Student: The target is the Bacillota UPF0122 protein GX666_00490: MIKDIVRLNSLYDYYGKLLTENQSRSFYYYYRLDYTLSEIAEEIGISKQGVSENLKRAVKELERFEENLLLKNKSNRIKELIGIIKDDLYEACSDNKDIIILLDEIVEELDA

The starting nanobody is: EVQLVESGGGLVQAGGSLRLSCVASGITIKYNLTAWYRQPPGNERDWVATIYLRNTVYADSVKGRFTVSRDNAKNTLYLQMNSLEPEDTATYYCWDKKYDIWGQGTLVTVSS

The two are predicted to dock like this:
């Protein structure tokens, strides 16, 4: 439930631009702004049934994009490895600020 | 300085083929999620195809007819369009997700 909302919003951050306008707006209003189906229908000028289908399609498309592109999976794996490297540097009592700065730059590039 | 430039559009008969190019300047697109969109006359811009590293995904309307690819040495994104239909008539744009930049577009007209 809450984990699904967080996961779906993460996928939207990566792939929302690939959705149709109606799918993207329906998703955003519902999952980000907590609008009801009726409120979304009024806002975008379609039926409640149309909003429900847009939401189902949007979720299906976001999952299909990640299944095929793997952008989220790769970003998360790289961040995980960076975390391991930082922990190993700390345990070795390393004071190498240059390496830490580089690792932080990599994370910033992934989140850009 | 940072720029995407599309080319290869033109007039083609239904059933024909075209290859579009998108040359990137000021950025390297090899590691970025990049995509093709199209805007039919009088309509909204619709997503067509995406490439990220070795992975691709296509809109249902073009699957099996269009192929997105990238030449890393030329820093160029391609869209091979086969079995063109009049409904494919649009201005085609390339997009880079990291920099959120668009090209100027190249017009494709498919005549019956």
């Amino acid at each position: 439930m809450i984990k699904d909302i967080v996961r779906l919003n993460s996928l939207y951050d990566y792939y929302g631009k690939l959705l149709t306008e109606n799918q993207s707006r329906s998703f955003y209003y519902y999952y980000r702004l907590d609008y009801t189906l009726s409120e979304i229908a009024e806002e975008i000028g379609i039926s409640k049934q149309g909003v429900s289908e847009n939401l189902k399609r949007a979720v299906k498309e976001l999952e299909r994009f990640e299944e095929n592109l793997l952008l989220k999976n790769k970003s998360n794996r790289i961040k995980e490895l960076i975390g391991i490297i930082k922990d190993d540097l700390y345990e070795a009592c390393s004071d190498n600020k240059d390496i830490i700065i580089l690792l932080d730059e990599i994370v910033e590039e992934l989140d850009a | 300085e940072v720029q995407l430039v599309e080319s290869g559009g033109g007039l083609v008969q239904a059933g024909g083929s075209l290859r579009l190019s998108c040359v990137a300047s000021g950025i390297t697109i090899k590691y970025n999620l990049t995509a093709w969109y199209r805007q039919p006359p009088g309509n909204e811009r619709d997503w067509v195809a995406t490439i990220y590293l070795r992975n691709t995904v296509y809109a249902d309307s073009v699957k099996g007819r269009f192929t997105v690819s990238r030449d890393n040495a030329k820093n160029t994104l391609y869209l091979q369009m086969n079995s063109l239909e009049p409904e494919d008539t649009a201005t085609y744009y390339c997009w880079d997700k990291k920099y959120d930049i668009w090209g100027q577009g190249t017009l494709v007209t498919v005549s019956s």

Where do they meet?

Tutor: At a mostly helical site, where the target's Y14, Y15, L18, F65, L69 and L71 offer hydrophobic surface, bordered by K17, R64, K74 and E109. Numbering runs sequentially along each chain. All structures and binding effects here come from computation, not measurement.

Student: The binder's K98, in CDR3, forms a salt bridge with the target's E109. Does K98Y make a better or a worse binder?

Tutor: A worse one, by prediction. Tyrosine finds no stable partner, and contacts shift elsewhere, with the binder losing its hold on the target's Y15 and K74 while reaching R77, E80 and D88. The salt bridge may help position it.

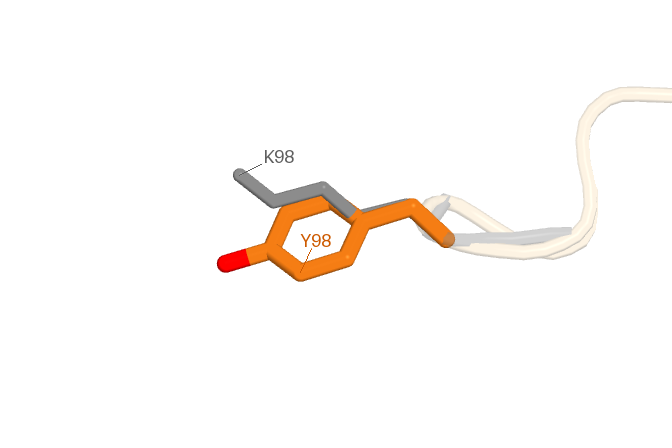
K98Y, with the old binder overlaid on the new pose and no target residue near enough to draw; close-ups show old side chains gray, new ones orange and target residues blue. Dashes in these pictures mark polar contacts in a single prediction; some don't hold up in repeat predictions, and the text doesn't count them.

Student: Does K98H, at that same bridge to E109, reduce binding?

Tutor: Yes, predicted binding falls, and no reliable arrangement emerges. Histidine is shorter and mostly uncharged, so it probably cannot replace lysine either.

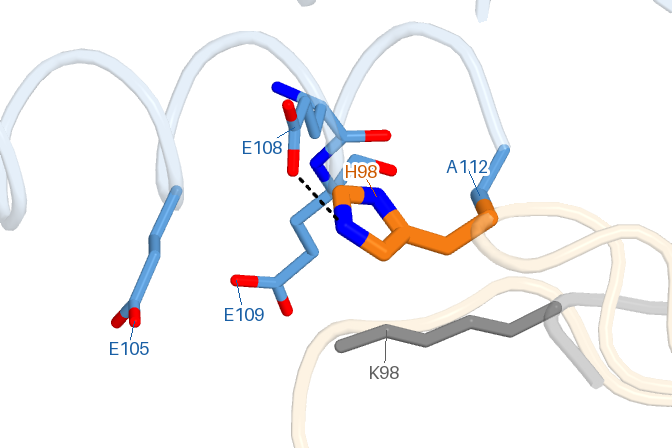
K98H, with the target's E105, E108, E109 and A112.

Student: The binder's T56, in CDR2, only grazes the target's N68 and L69. Is T56V harmful or helpful?

Tutor: Very harmful in the model, which cannot place the binder with confidence. Such slight contacts don't explain that.

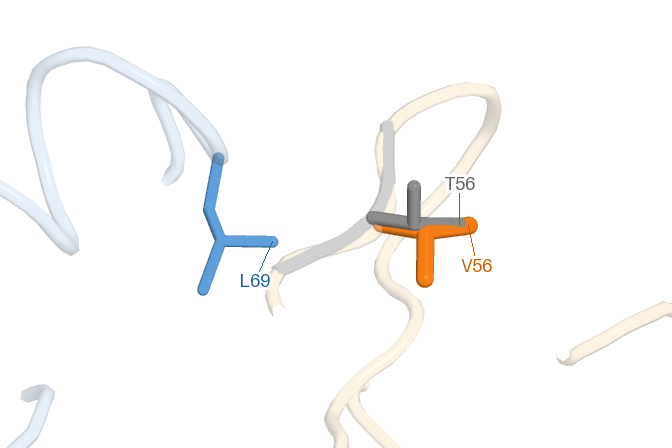
T56V overlaid on the earlier design's pose, with the target's L69.

Student: In CDR1, L33 rests against the target's Y15. True or false: L33V costs the binder some binding.

Tutor: True, a large loss is predicted, and the docking becomes uncertain. Valine is hydrophobic too, but may be too short to reach the ring.

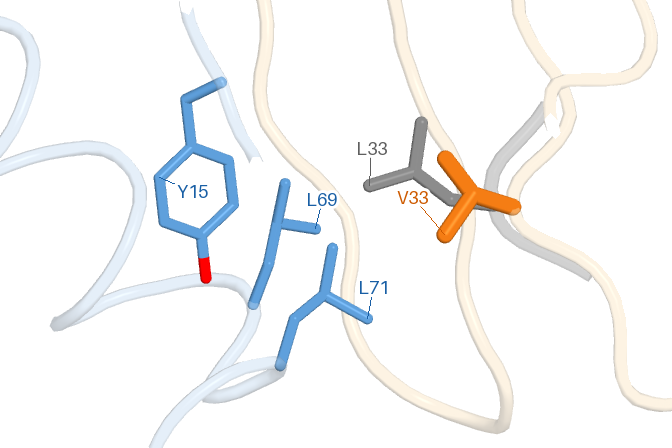
L33V, with the target's Y15, L69 and L71.

Student: I'm thinking about L33Q/Y52F, changing that leucine and the CDR2 tyrosine lying against the target's L69 and L71. Worth it?

Tutor: Probably not; binding is predicted to drop sharply, with no dependable pose. Polar glutamine may suit Y15 poorly, but this variant cannot separate the two changes.

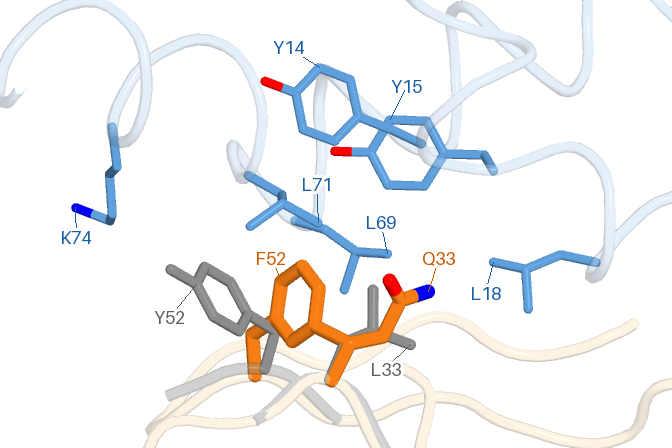
L33Q/Y52F overlaid on the earlier design's pose, with the target's Y14, Y15, L18, L69, L71 and K74.

Student: The binder's T50, in CDR2, touches the target's L69. How would you assess T50I?

Tutor: As a better binder in prediction, so it becomes the baseline. Isoleucine contacts L18 and F65 as well as L69, likely filling a hydrophobic patch that threonine's hydroxyl suits less well. The binder's D60 also gains a salt bridge with the target's R64, though its Y37 loses a hydrogen bond to the K17 backbone.

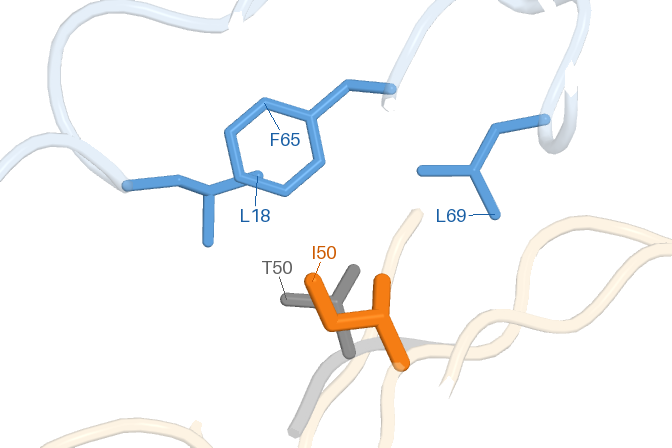
T50I, with the target's L18, F65 and L69.

Student: In CDR3, W95 now lies against the target's K17 and L18. Does W95E reduce binding?

Tutor: Yes, greatly, according to the prediction, and the binder's placement is unresolved. Glutamate might seem a match for lysine, but the broad ring probably matters for covering L18 and lysine's hydrocarbon stem.

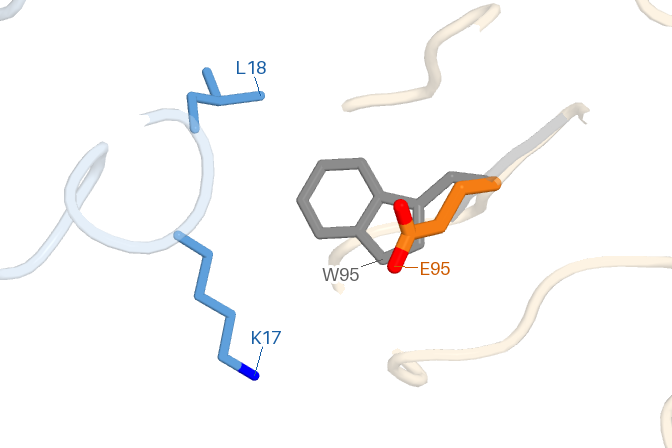
W95E overlaid on the earlier design's pose, with the target's K17 and L18.

Student: Is L33A/I50R harmful or helpful? It replaces the binder's contact with Y15 and its contact with L18, F65 and L69.

Tutor: It is predicted to be very harmful, leaving no trustworthy complex. Alanine may leave a gap and arginine may bury a charge; either or both could be responsible.

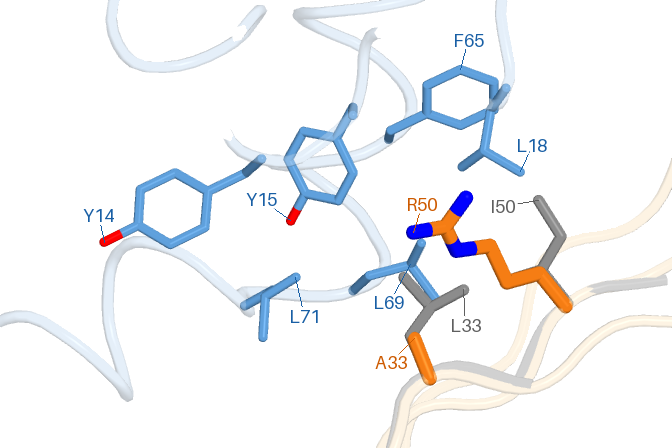
L33A/I50R overlaid on the earlier design's pose, with the target's Y14, Y15, L18, F65, L69 and L71.

Student: The binder's K30, in CDR1, has no lasting contact with the target. True or false: K30A costs binding.

Tutor: False; predicted binding is retained. Alanine also stays clear of the target, which presumably explains the tolerance. The baseline keeps K30.

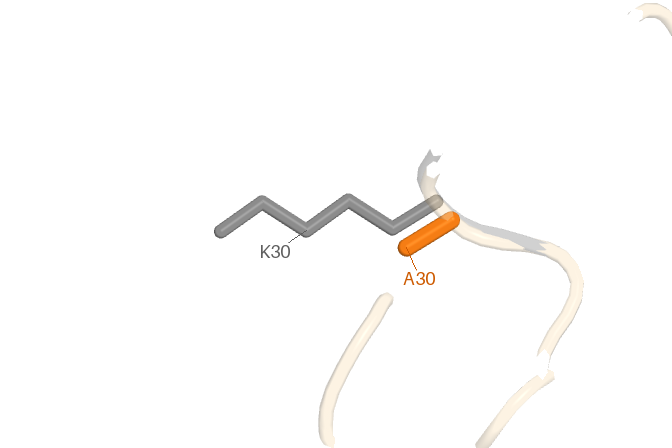
K30A, with no target residue near enough to draw.

Student: What about Y52H? The binder's tyrosine currently meets the target's L69, L71 and K74. Worth it?

Tutor: Probably not; a steep fall is predicted, without a settled pose. A smaller, more polar ring likely covers those leucines poorly.

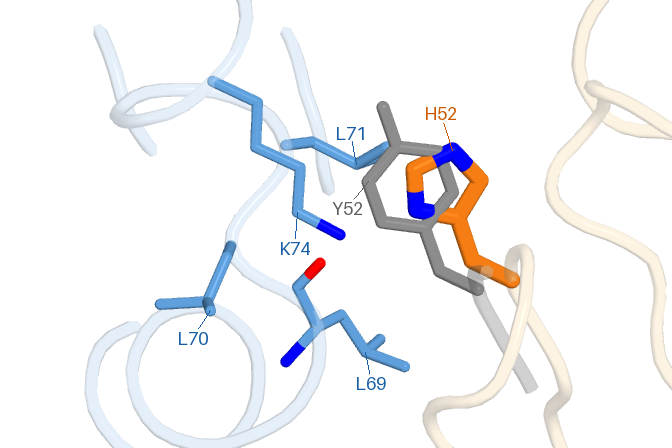
Y52H, with the target's L69, L70, L71 and K74.

Student: In CDR2, V57 touches the target's R64, N68 and L69. Is the binder better or worse with V57L?

Tutor: Better, the model says, and this joins T50I in the baseline. Leucine keeps those contacts and adds F65, so its extra reach probably fills out the same hydrophobic patch.

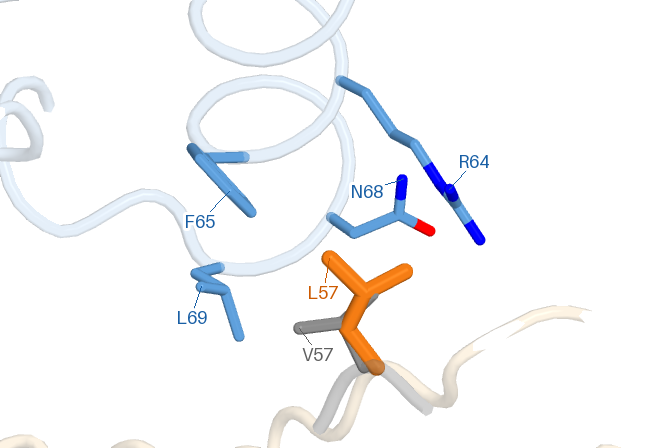
V57L, with the target's R64, F65, N68 and L69.

Student: The binder's N55, in CDR2, sits against the target's L69 and hydrogen-bonds to its backbone. Does N55G reduce binding?

Tutor: Yes, the predicted loss is large, and the docking is unclear. Glycine has no side chain to make that bond and may also loosen the loop.

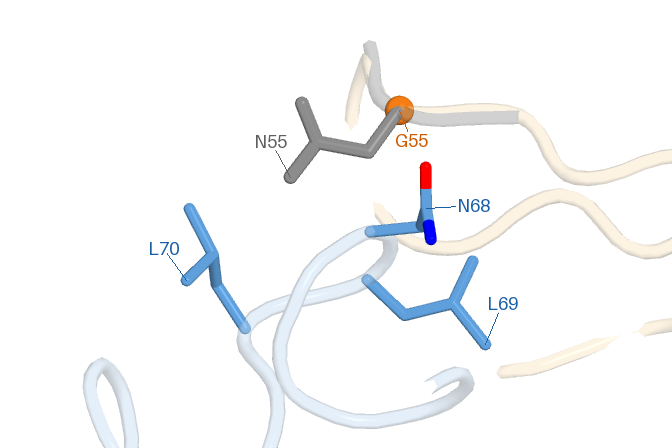
N55G overlaid on the earlier design's pose, with the target's N68, L69 and L70.

Student: Back at the binder's I50, against L18, F65 and L69, is I50L harmful or helpful?

Tutor: Very harmful, by prediction. Leucine keeps L18 and L69 but misses F65, and the binder loses its contacts with Y15 and K74 and its hydrogen bond to L69. The two side chains are the same size, so branching probably decides the fit.

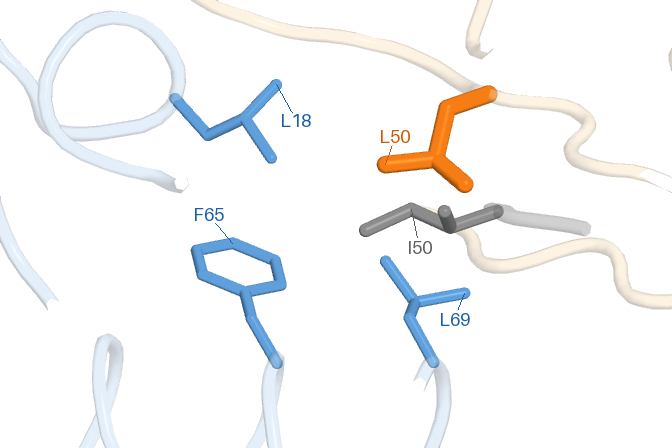
I50L, with the target's L18, F65 and L69.

Student: In this baseline, Y52 contacts the target's L71 and K74. True or false: Y52R costs binding.

Tutor: True, and heavily in the model. Arginine gains a salt bridge with E80 and a hydrogen bond to the L69 backbone, but lies against the like-charged R77. The binder also loses N55's hydrogen bond and K98's salt bridge, so the new pairings seem to come at the expense of the wider fit.

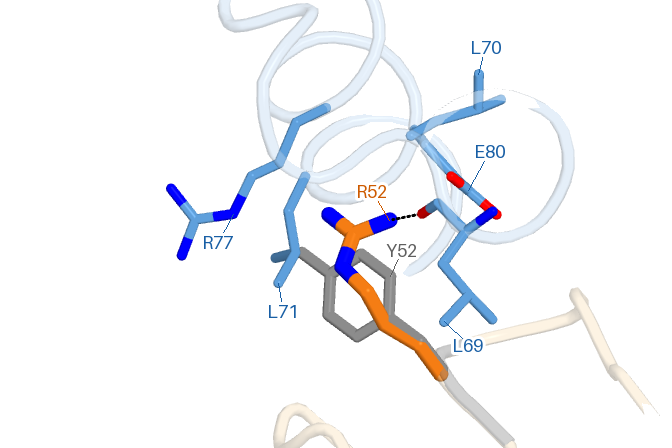
Y52R, with the old binder overlaid on the new pose and the target's L69, L70, L71, R77 and E80.

Student: Consider R54D/K97R. In CDR2, R54 has no regular partner; in CDR3, K97 touches the target's Y14 and L71 and hydrogen-bonds to the Y14 backbone. Worth it?

Tutor: Probably, yes. A gain is predicted, and both changes enter the baseline. R97 keeps lysine's contacts and adds a hydrogen bond to the target's D13 backbone, while D54 stays out of contact. Arginine's extra hydrogen-bond donors offer a plausible reason, but neither change is tested alone.

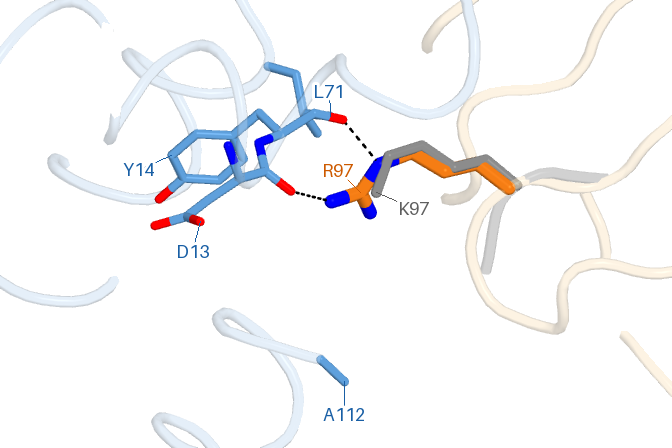
K97R, with the target's D13, Y14, L71 and A112.

Student: Now Y52 meets the target's L70, L71 and K74, while A59 in CDR2 has no consistent contact. Is the binder better or worse with Y52F/A59D?

Tutor: Neither; predicted binding stays comparable, and the baseline stands. F52 keeps the same contacts and D59 gains none. That suggests the ring matters more than its hydroxyl, and points toward L33Q in the earlier pair, though the backgrounds differ.

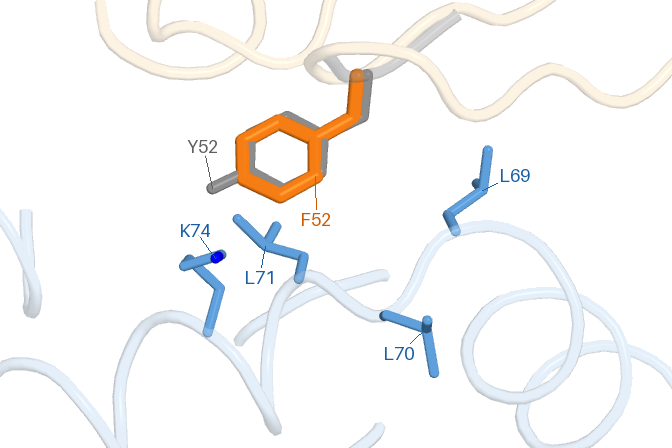
Y52F, with the target's L69, L70, L71 and K74.

Student: Which design is best overall?

Tutor: The one carrying T50I/R54D/V57L/K97R, with a confidently modelled interface and much better predicted binding than the start: EVQLVESGGGLVQAGGSLRLSCVASGITIKYNLTAWYRQPPGNERDWVAIIYLDNTLYADSVKGRFTVSRDNAKNTLYLQMNSLEPEDTATYYCWDRKYDIWGQGTLVTVSS

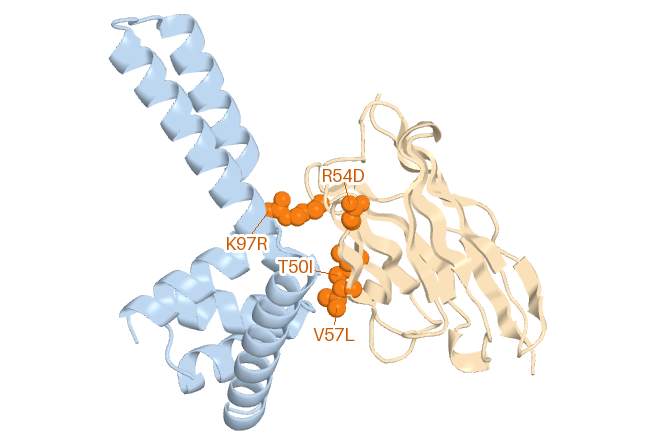
The final complex, with the target pale blue, the binder pale orange and side chains that differ from the start as orange spheres.

Student: So what does this target want from a binder?

Tutor: The predictions favor closely fitted hydrophobic side chains over its L18, F65 and L69: isoleucine at binder position 50 and leucine at 57, alongside W47. They also favor leucine at 33 against Y15, tryptophan at 95 over K17 and L18, and tyrosine or perhaps phenylalanine at 52.

Around that core, the preferred design hydrogen-bonds to the target's backbone through N55 and R97, and pairs K98 with E109, D60 with R64 and D100 with K17. Position 30, and possibly 59, looks tolerant.

The predictions argue against shrinking the hydrophobic contacts, introducing charge among them, or giving up N55 or K98. Even conservative changes need care, as I50L and T56V show.